Antibody Fv variants against a DUF4258 protein

The target was a DUF4258 domain-containing protein from a Gammaproteobacteria bacterium.

Target sequence: MRLTVHARRRMHQRKVTLREVLNVLRRGAFEEAPAPSLKPPGHWTARLADRTGVAVVIGFDPEGRPIVLDVVTVMRGR

Starting Fv, with heavy (HC) and light (LC) chains each numbered sequentially: VH: QVQLQQSGAELMKPGASVKISCKATGYTLAYYDMEWVKQRPGHGLEWIGEINHSRGIINYNEKFKGKATFTADTSSNTAYMQLSSLTSEDSAVYYCARENGKIDDLIDYWGQGTSVTVSS VL: DIKMTQSPSSMYASLGERVTITCKASQDIYKYLSWFQQKPGKSPKTLIYRASNLADGVPSRFSGSGSGQDYSLTISSLEYEDMGIYYCLQNDDTPYTFGSGTKLEIK

A model of the two together, with the target as the first chain:
Amino acid sequence: MRLTVHARRRMHQRKVTLREVLNVLRRGAFEEAPAPSLKPPGHWTARLADRTGVAVVIGFDPEGRPIVLDVVTVMRGR
Amino acid sequence: QVQLQQSGAELMKPGASVKISCKATGYTLAYYDMEWVKQRPGHGLEWIGEINHSRGIINYNEKFKGKATFTADTSSNTAYMQLSSLTSEDSAVYYCARENGKIDDLIDYWGQGTSVTVSS
Amino acid sequence: DIKMTQSPSSMYASLGERVTITCKASQDIYKYLSWFQQKPGKSPKTLIYRASNLADGVPSRFSGSGSGQDYSLTISSLEYEDMGIYYCLQNDDTPYTFGSGTKLEIK
């Protein structure tokens, strides 16, 4: 798992901890199922959320060896 | 139908304070972040700050710390911005705007604007 | 603070012309750039978010592009209703900052 520069900025702005991000990736449910992305081509994106209201958008190359999850952004709802 | 309805125009004296309201209809204020923006002729648009109403997380532009204060009354679904110690530099149109909670950087609805005029 | 340099400050263009407006950020903003249109006496209206995504209800003649520090808004074929002032906004890092605006007029 990698954090983008933008994701780290959103974590600071929205007071989301690394532990909360990791919990969403491990225990969260898809709000938006994995789907192909145009940028970059061949990558997929997904959105996961947990019951705490933290949501995480990920990007990944499904053909990666290994598959690495890029955390693109985080959101804090209710 | 989402709408942000702001309070009416204000004519103010230097040194006074003003409180601008932004009433949300068609959605629950607490579920979305809100941006506040200043528009002054010759100075374009300036971001004042943002608030997550449910968590009370506020990010002020440093330029407006001490000038602007964000509050909300979730029972009336209304957000507020207070401007203190008014000067002629505060004469502007002020907007509230909703950030879409599912799309990180999308501002999808804007209030109609509130004109504040500070007499010299 | 991230400075946004928008150009041109104003322009005249003919109906049907292709129009391009640019914004340059003082650092990488990772495509967290929006474009807004403001008509006289109206609130801003979002045209483009995250550099290249068209907001709902915006005509397909509008498009956005760019990455890193360099971004552009294009109107493929100018229409009378497109007159107004255009602003970019970076919302990657706080304070979020706008470009100075581009006034678009039809000659």
């Amino acid at each position: 798992m990698r954090l983008t520069v933008h994701a780290r900025r959103r974590m600071h702005q929205r007071k989301v901890t690394l532990r909360e991000v990791l919990n969403v990736l491990r225990r969260g449910a898809f709000e938006e199922a994995p789907a192909p992305s145009l940028k970059p081509p061949g990558h997929w994106t997904a959105r996961l959320a947990d019951r705490t209201g933290v949501a995480v958008v990920i990007g990944f190359d499904p053909e990666g060896r290994p598959i690495v999850l890029d955390v693109v952004t985080v959101m804090r709802g209710r | 139908q989402v709408q942000l309805q702001q309070s009416g125009a204000e004519l103010m004296k230097p040194g006074a304070s003003v409180k601008i309201s932004c009433k949300a209809t068609g959605y629950t204020l607490a579920y979305y972040d809100m941006e506040w923006v200043k528009q002054r002729p010759g100075h374009g648009l300036e971001w004042i700050g943002e608030i997550n109403h449910s968590r009370g997380i506020i990010n002020y532009n440093e330029k407006f710390k001490g000038k602007a204060t964000f509050t909300a009354d979730t029972s009336s679904n209304t957000a507020y911005m207070q401007l203190s110690s008014l000067t002629s530099e505060d004469s502007a149109v002020y907007y509230c705007a909703r950030e879409n909670g599912k799309i990180d950087d999308l501002i999808d609805y804007w209030g109609q604007g509130t004109s504040v005029t500070v007499s010299s | 603070d991230i400075k946004m340099t928008q150009s041109p400050s104003s322009m005249y263009a003919s109906l049907g012309e292709r129009v391009t407006i640019t914004c340059k950020a003082s650092q990488d903003i990772y495509k967290y750039l929006s474009w807004f249109q403001q008509k006289p006496g109206k609130s801003p209206k979002t045209l483009i978010y995250r550099a290249s995504n068209l907001a709902d209800g915006v005509p397909s003649r509008f498009s956005g592009s760019g990455s890193g520090q360099d971004y552009s808004l294009t109107i493929s074929s100018l229409e009378y209703e497109d007159m107004g002032i255009y602003y970019c906004l970076q919302n990657d890092d706080t304070p979020y900052t706008f470009g100075s605006g581009t006034k678009l007029e039809i000659k």

All structures and binding outcomes here were computed, and none came from an assay.

Variant 1 was HC R55Q + HC K102Y + LC Y30V. HC R55 had hydrogen-bonded to the backbone of target T52 and R78, the HC K102 backbone had bonded to target R47, and LC Y30 had rested on target V5. The variant ranked far worse than the starting reference and could not be placed reliably, leaving the cause unclear.

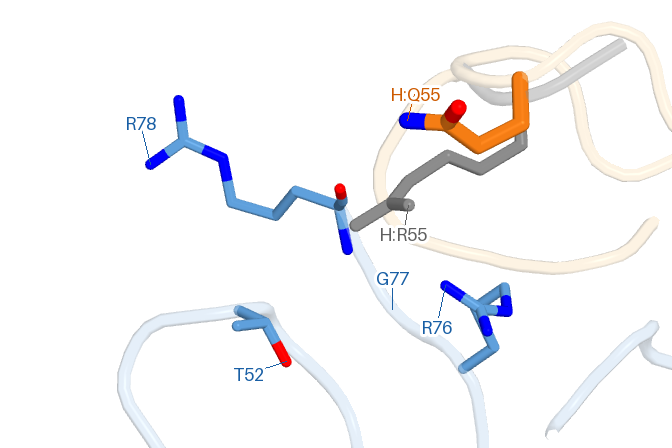
HC R55Q overlaid on the reference pose near target T52, R76 and R78, with the old side chain gray, the new one orange and target residues blue. In every panel, a dashed line is a polar contact in that particular model; the discussion ignores those that don't recur across predictions.

Variant 2 combined HC Y31D + HC G101T + HC I103K. The tyrosine had lain against target R78, while the other two had grazed target R47. The predicted effect was strongly negative. No dependable complex emerged to show which replacement mattered.

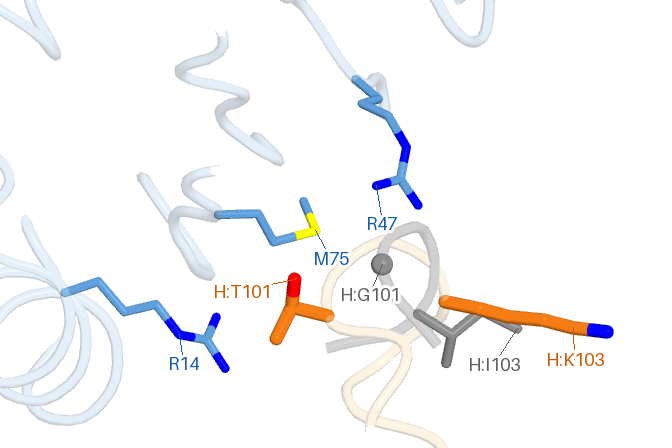
HC G101T + HC I103K overlaid on the reference pose, with target R14, R47 and M75.

Variant 3 carried HC D33Q + HC I57P + LC Y30V. The old residues had, respectively, brushed target R14 and leaned on target K15 and V5. It came out behind in the prediction. The proline packed along target Q13, R14 and K15, but the valine found no lasting partner, so losing the larger ring may have contributed.

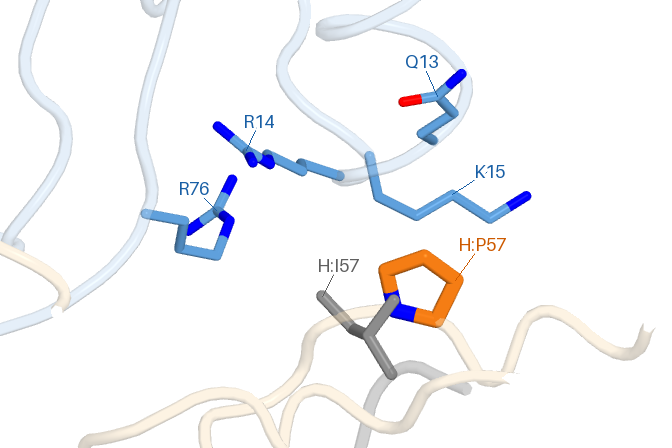
HC I57P beside target Q13, R14 and K15.

Variant 4 was HC D105E + LC K31W + LC T94I. The aspartate had skimmed target R10, the lysine had sat near the similarly charged target K39, and the threonine had touched target Q13. By the model, it was more likely to bind, and it became the reference.

LC W31 lay against target K39 and P40, and LC R50 and N53 gained hydrogen bonds to that lysine. LC I94 stayed on target Q13, while HC E105 had no consistent contact in this structure. Exchanging repulsion for aromatic packing was the likeliest benefit, though it was not tested alone.

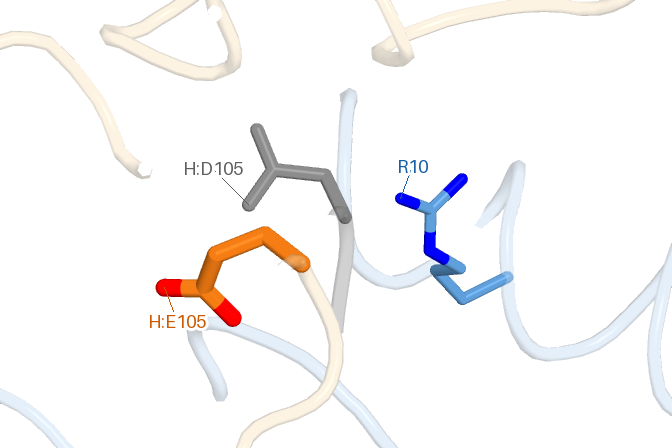
HC D105E with target R10.

Variant 5 introduced HC Y31F + LC Y32R + LC N53K. HC Y31 had covered target R78, and LC Y32 and N53 had hydrogen-bonded to target H6 and K39, respectively. It ranked worse. The phenylalanine and arginine kept their predecessors' contacts, but the arginine approached target R10 and the lysine let go of target K39. Added positive charge probably suited neither site.

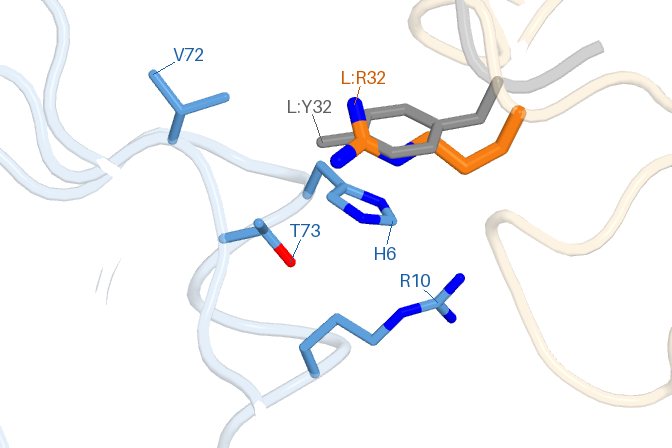
LC Y32R near target H6 and R10.

Variant 6 was HC E99L + HC G101T + HC I103A. The glutamate had formed a salt bridge with target R14, and the other two had only brushed the target around R47. The set was predicted to be helpful and was carried forward as the reference. HC T101 now packed against target R14, which HC L99 hardly reached, and HC A103 made no stable contact. Packing that glycine could not supply may have outweighed the lost salt bridge.

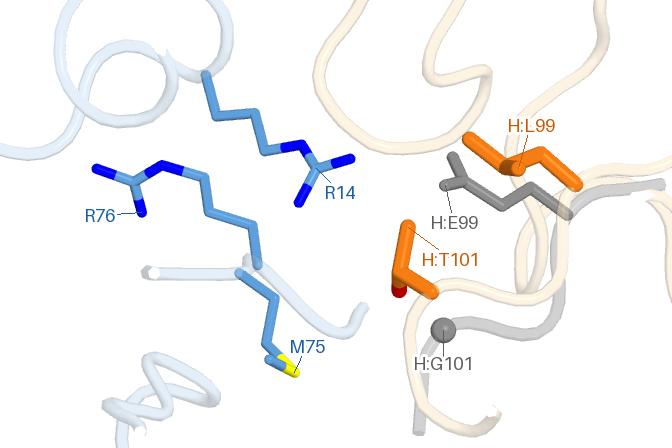
HC G101T + HC E99L with target R14, M75 and R76.

Variant 7 joined HC N59P + LC Y32K + LC D93E. The old residues had bonded, in order, to the target's Q13 backbone, H6 and R9. It fell far behind in the prediction, with no reliable placement. Proline cannot donate a hydrogen bond, and lysine added positive charge near target R10, so either could have hurt.

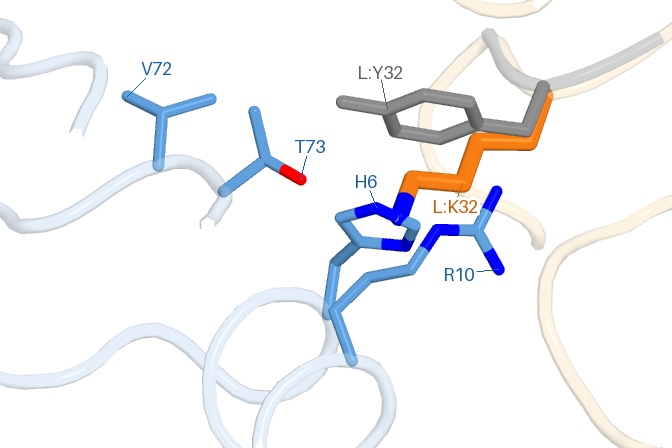
LC Y32K overlaid on the reference pose near target H6 and R10.

Variant 8 tested HC Y31D + HC K102D + LC W31K. The HC residues had contacted target R78 and R47, and the tryptophan had covered target K39 and P40. The model made it much less likely to bind and gave no trustworthy pose. Removing both aromatic surfaces perhaps cost more than acidic groups could recover, even on this basic target.

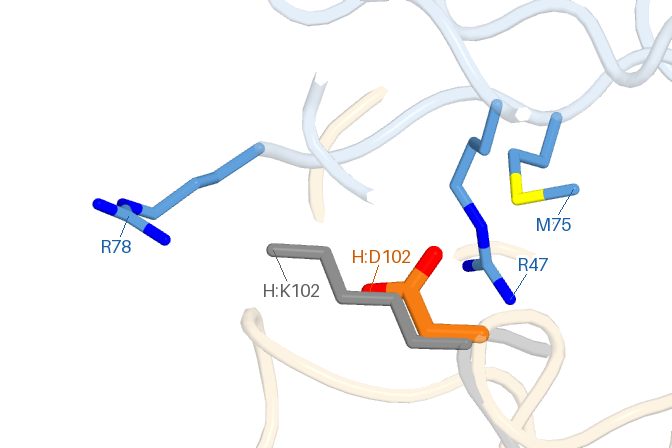
HC K102D overlaid on the reference pose, with target R47, M75 and R78.

Variant 9 was HC K102A + LC Y32Q + LC Y96Q. The lysine's backbone had bonded to target R47, LC Y32 to target H6, and LC Y96 to target R10 and Q13. It ranked far worse. The first two positions kept their bonds, whereas LC Q96 lost contact. That suggested a need for tyrosine's reach there, although contacts elsewhere also loosened.

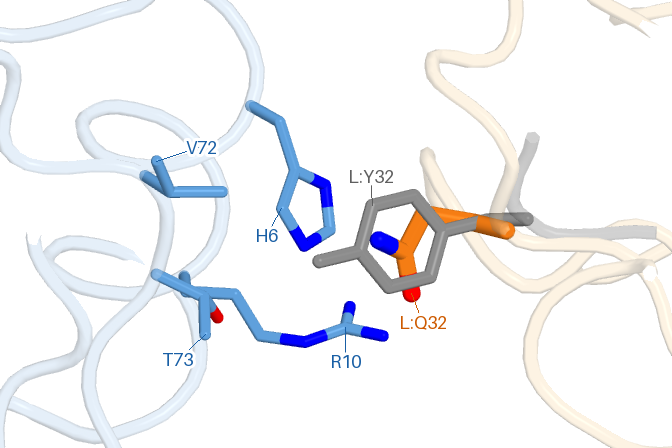
LC Y32Q beside target H6 and R10.

Variant 10 carried LC Y32I + LC R50K + LC D93R, at positions that had engaged target H6, K39 and R9, respectively. The predicted effect was negative. The isoleucine touched target H6 without a hydrogen bond, the lysine disengaged, and the arginine faced target R9 where a salt bridge had been. Lost polar bonds and repulsion plausibly acted together.

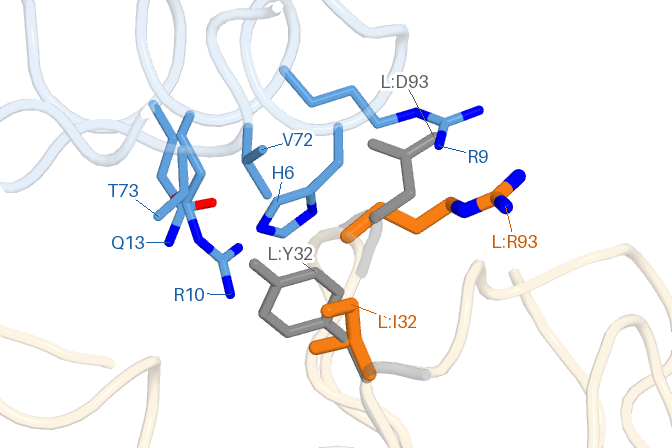
LC Y32I + LC D93R with target H6, R9, R10 and Q13.

Variant 11 combined HC I57A + HC K102Y + LC Y96D. The isoleucine had rested on target K15, the lysine's backbone had bonded to target R47, and the tyrosine had linked target R10 and Q13. It was predicted to be very harmful. HC Y102 spread across target R47, A55, M75 and G77, but HC A57 scarcely reached the target and LC D96 lost contact. Shortening those side chains apparently outweighed the added packing.

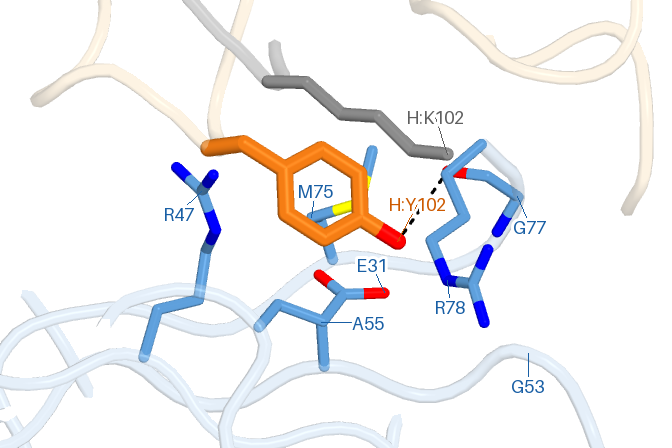
HC K102Y among target R47, A55, M75 and G77.

Variant 12 was HC N59L + LC Q27D + LC Y96T. Both the asparagine and the tyrosine had hydrogen-bonded to target Q13, the latter also to target R10, and the glutamine had grazed target R9. It came out far behind in the prediction. Its placement was uncertain, possibly because target Q13 had been deprived of these partners.

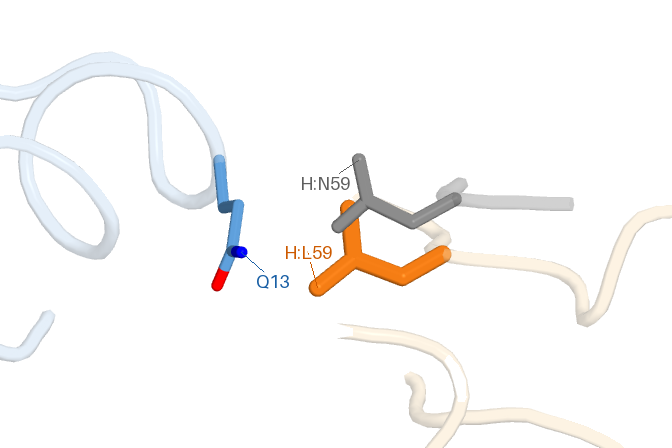
HC N59L with target Q13.

Variant 13 introduced HC R55L + LC Y32L + LC S52L, replacing hydrogen-bond partners of the target's T52 backbone, H6 and K39. It ranked much worse. HC L55 still leaned on target R76 and LC L32 on target H6, but those hydrogen bonds vanished, and LC W31 slipped off target P40. Hydrophobic contact alone seemed a poor substitute.

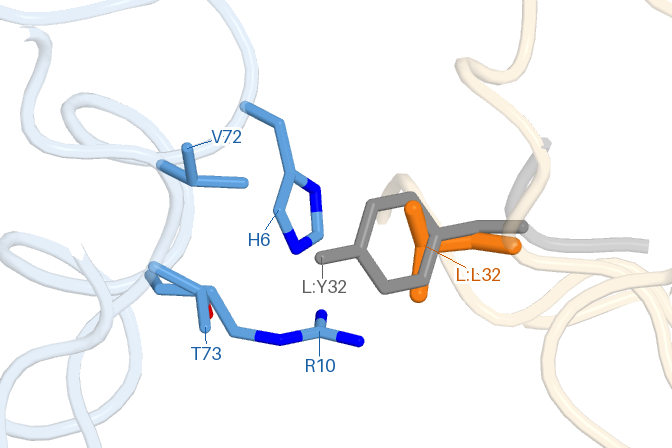
LC Y32L near target H6 and R10.

Variant 14 was HC T101N + HC K102Y + LC W31K. The HC residues had met target R14 and R47, and the tryptophan target K39 and P40. The predicted effect was strongly negative. HC Y102 reached target G77 and R78, but HC N101 made only glancing contacts. LC K31 disengaged, and LC R50 and S52 lost target K39, suggesting that the tryptophan had helped hold this patch together.

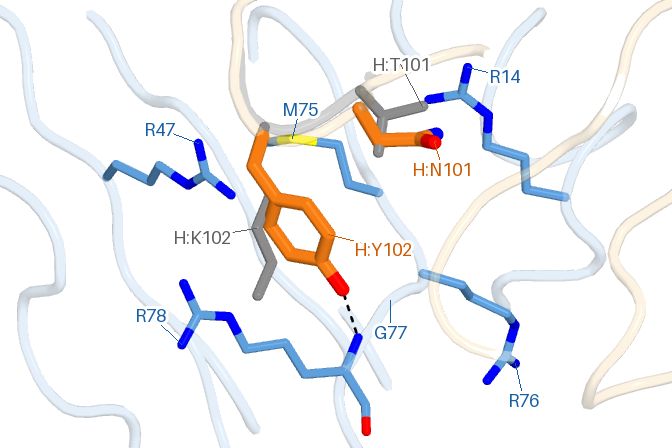
HC K102Y + HC T101N with target R14, R47, G77 and R78.

Variant 15 joined HC R55K + LC Y32S + LC D93E. The old residues had bonded to the target's T52 backbone, H6 and R9, respectively. By the model, it was far less likely to bind, and no convincing complex formed. All charges were preserved, so side-chain shape or the missing ring probably mattered.

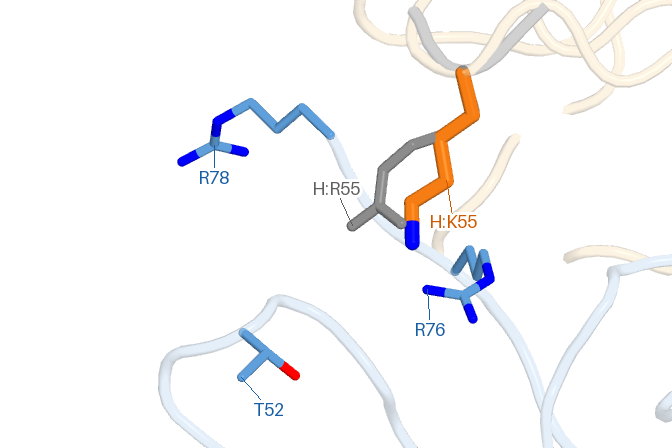
HC R55K overlaid on the reference pose near target T52, R76 and R78.

Variant 16 tested HC T101E + HC E105W + LC N53D. In the reference, the threonine had packed against target R14, the glutamate had salt-bridged target R10 and R14, and the asparagine had bonded to target K39. The set was predicted to be harmless but no real gain, and the reference stayed.

HC E101 paired with target R14 and LC D53 with target K39, while HC W105 covered target R10, R14 and M75. These gains may have simply balanced the salt bridges given up.

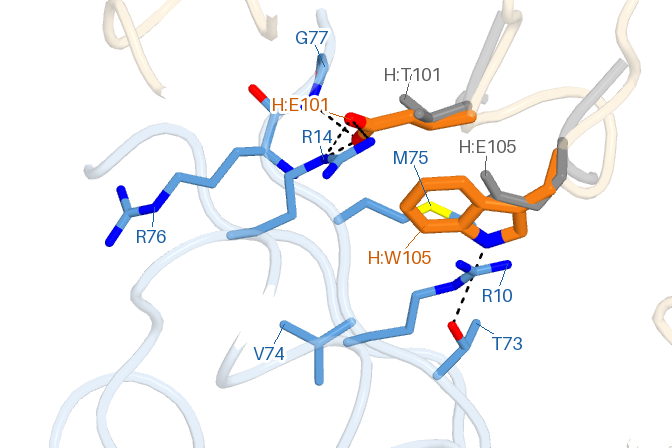
HC E105W + HC T101E with target R10, R14, T73 and M75.

Variant 17 carried HC A30T + HC S54E + HC K102R. The alanine had lacked a target partner, the serine had brushed target G77 and R78, and the lysine had bonded to target R47 through its own backbone. It came out ahead in the prediction and became the reference.

HC E54 formed a salt bridge with target R78. HC R102 formed another with target E31 and hydrogen-bonded to the backbone of target G53 and G77, despite lying near the positive target R47. HC T30 stayed out of contact. The new charge pairs and arginine's broad hydrogen-bonding group likely helped, in unknown shares.

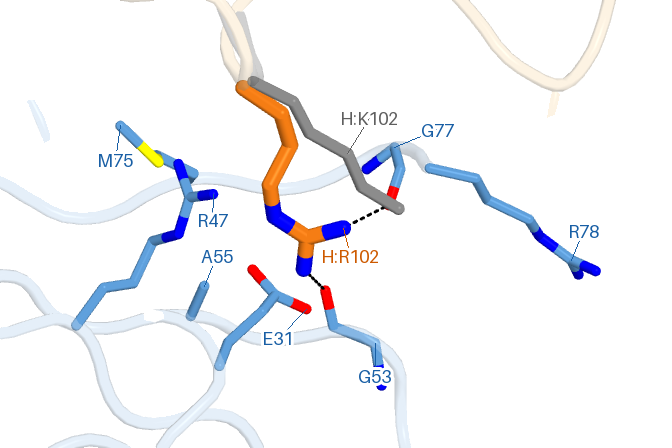
HC K102R among target E31, R47, G53, A55 and G77.

Variant 18 was HC N59T + HC L99I + HC R102P. The asparagine had bonded to the target Q13 backbone, the leucine had grazed target R14, and the arginine had engaged target E31, R47, G53 and G77. It ranked far worse. HC P102 kept only the backbone bond to target R47, HC T59 lost its hydrogen bond, and HC I99 lost contact. Dismantling the arginine's network was probably a major cost.

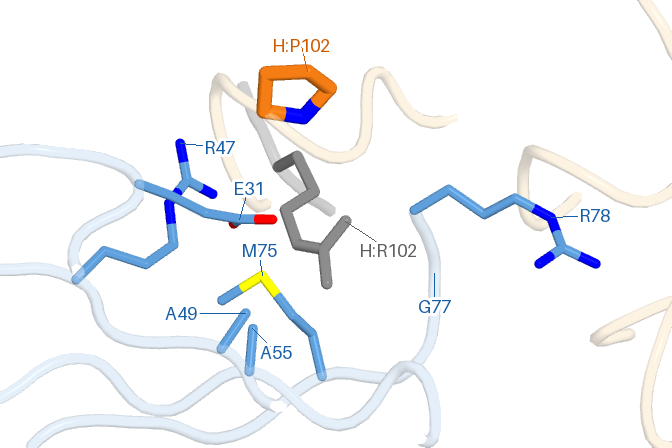
HC R102P with target E31, R47, A55 and G77.

The best design was variant 17, which ranked far better than the start. It carried HC A30T + S54E + E99L + G101T + K102R + I103A + D105E and LC K31W + T94I.

Final sequence: VH: QVQLQQSGAELMKPGASVKISCKATGYTLTYYDMEWVKQRPGHGLEWIGEINHERGIINYNEKFKGKATFTADTSSNTAYMQLSSLTSEDSAVYYCARLNTRADELIDYWGQGTSVTVSS VL: DIKMTQSPSSMYASLGERVTITCKASQDIYWYLSWFQQKPGKSPKTLIYRASNLADGVPSRFSGSGSGQDYSLTISSLEYEDMGIYYCLQNDDIPYTFGSGTKLEIK

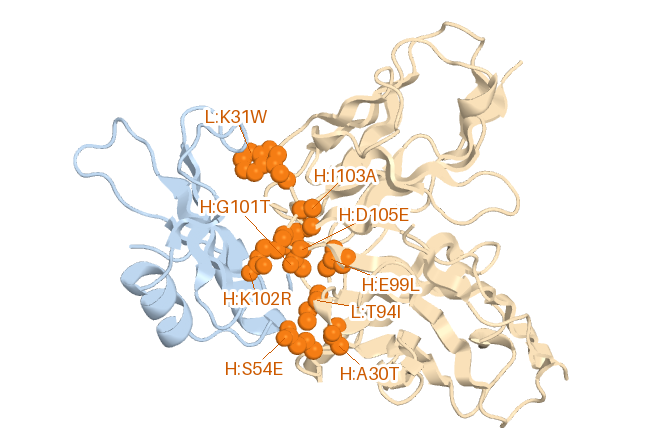
The whole final complex, with the target pale blue, the binder pale orange and side chains that differ from the start as orange spheres.

Overall, the predictions favored well-placed acids, aromatic rings and hydrogen bonds against this largely basic surface, although no replacement was tested singly. Acids at HC 54, HC 105, LC 92 and LC 93 met target R78, R10, R14 and R9. Tryptophan at LC 31 suited target K39 and P40, while tyrosines at LC 32 and LC 96 bonded to target H6, R10 and Q13. Threonine at HC 101 packed against target R14, and HC R55 and N59 donated hydrogen bonds to the target backbone. Arginine was favored at HC 102, within reach of target E31.

The predictions disfavored sets that put positive charge beside target R9, R10 or K39, removed the LC interface rings, or exchanged hydrogen-bond donors for leucine or proline. Adding an acid where a contacting tyrosine had been never rescued a variant.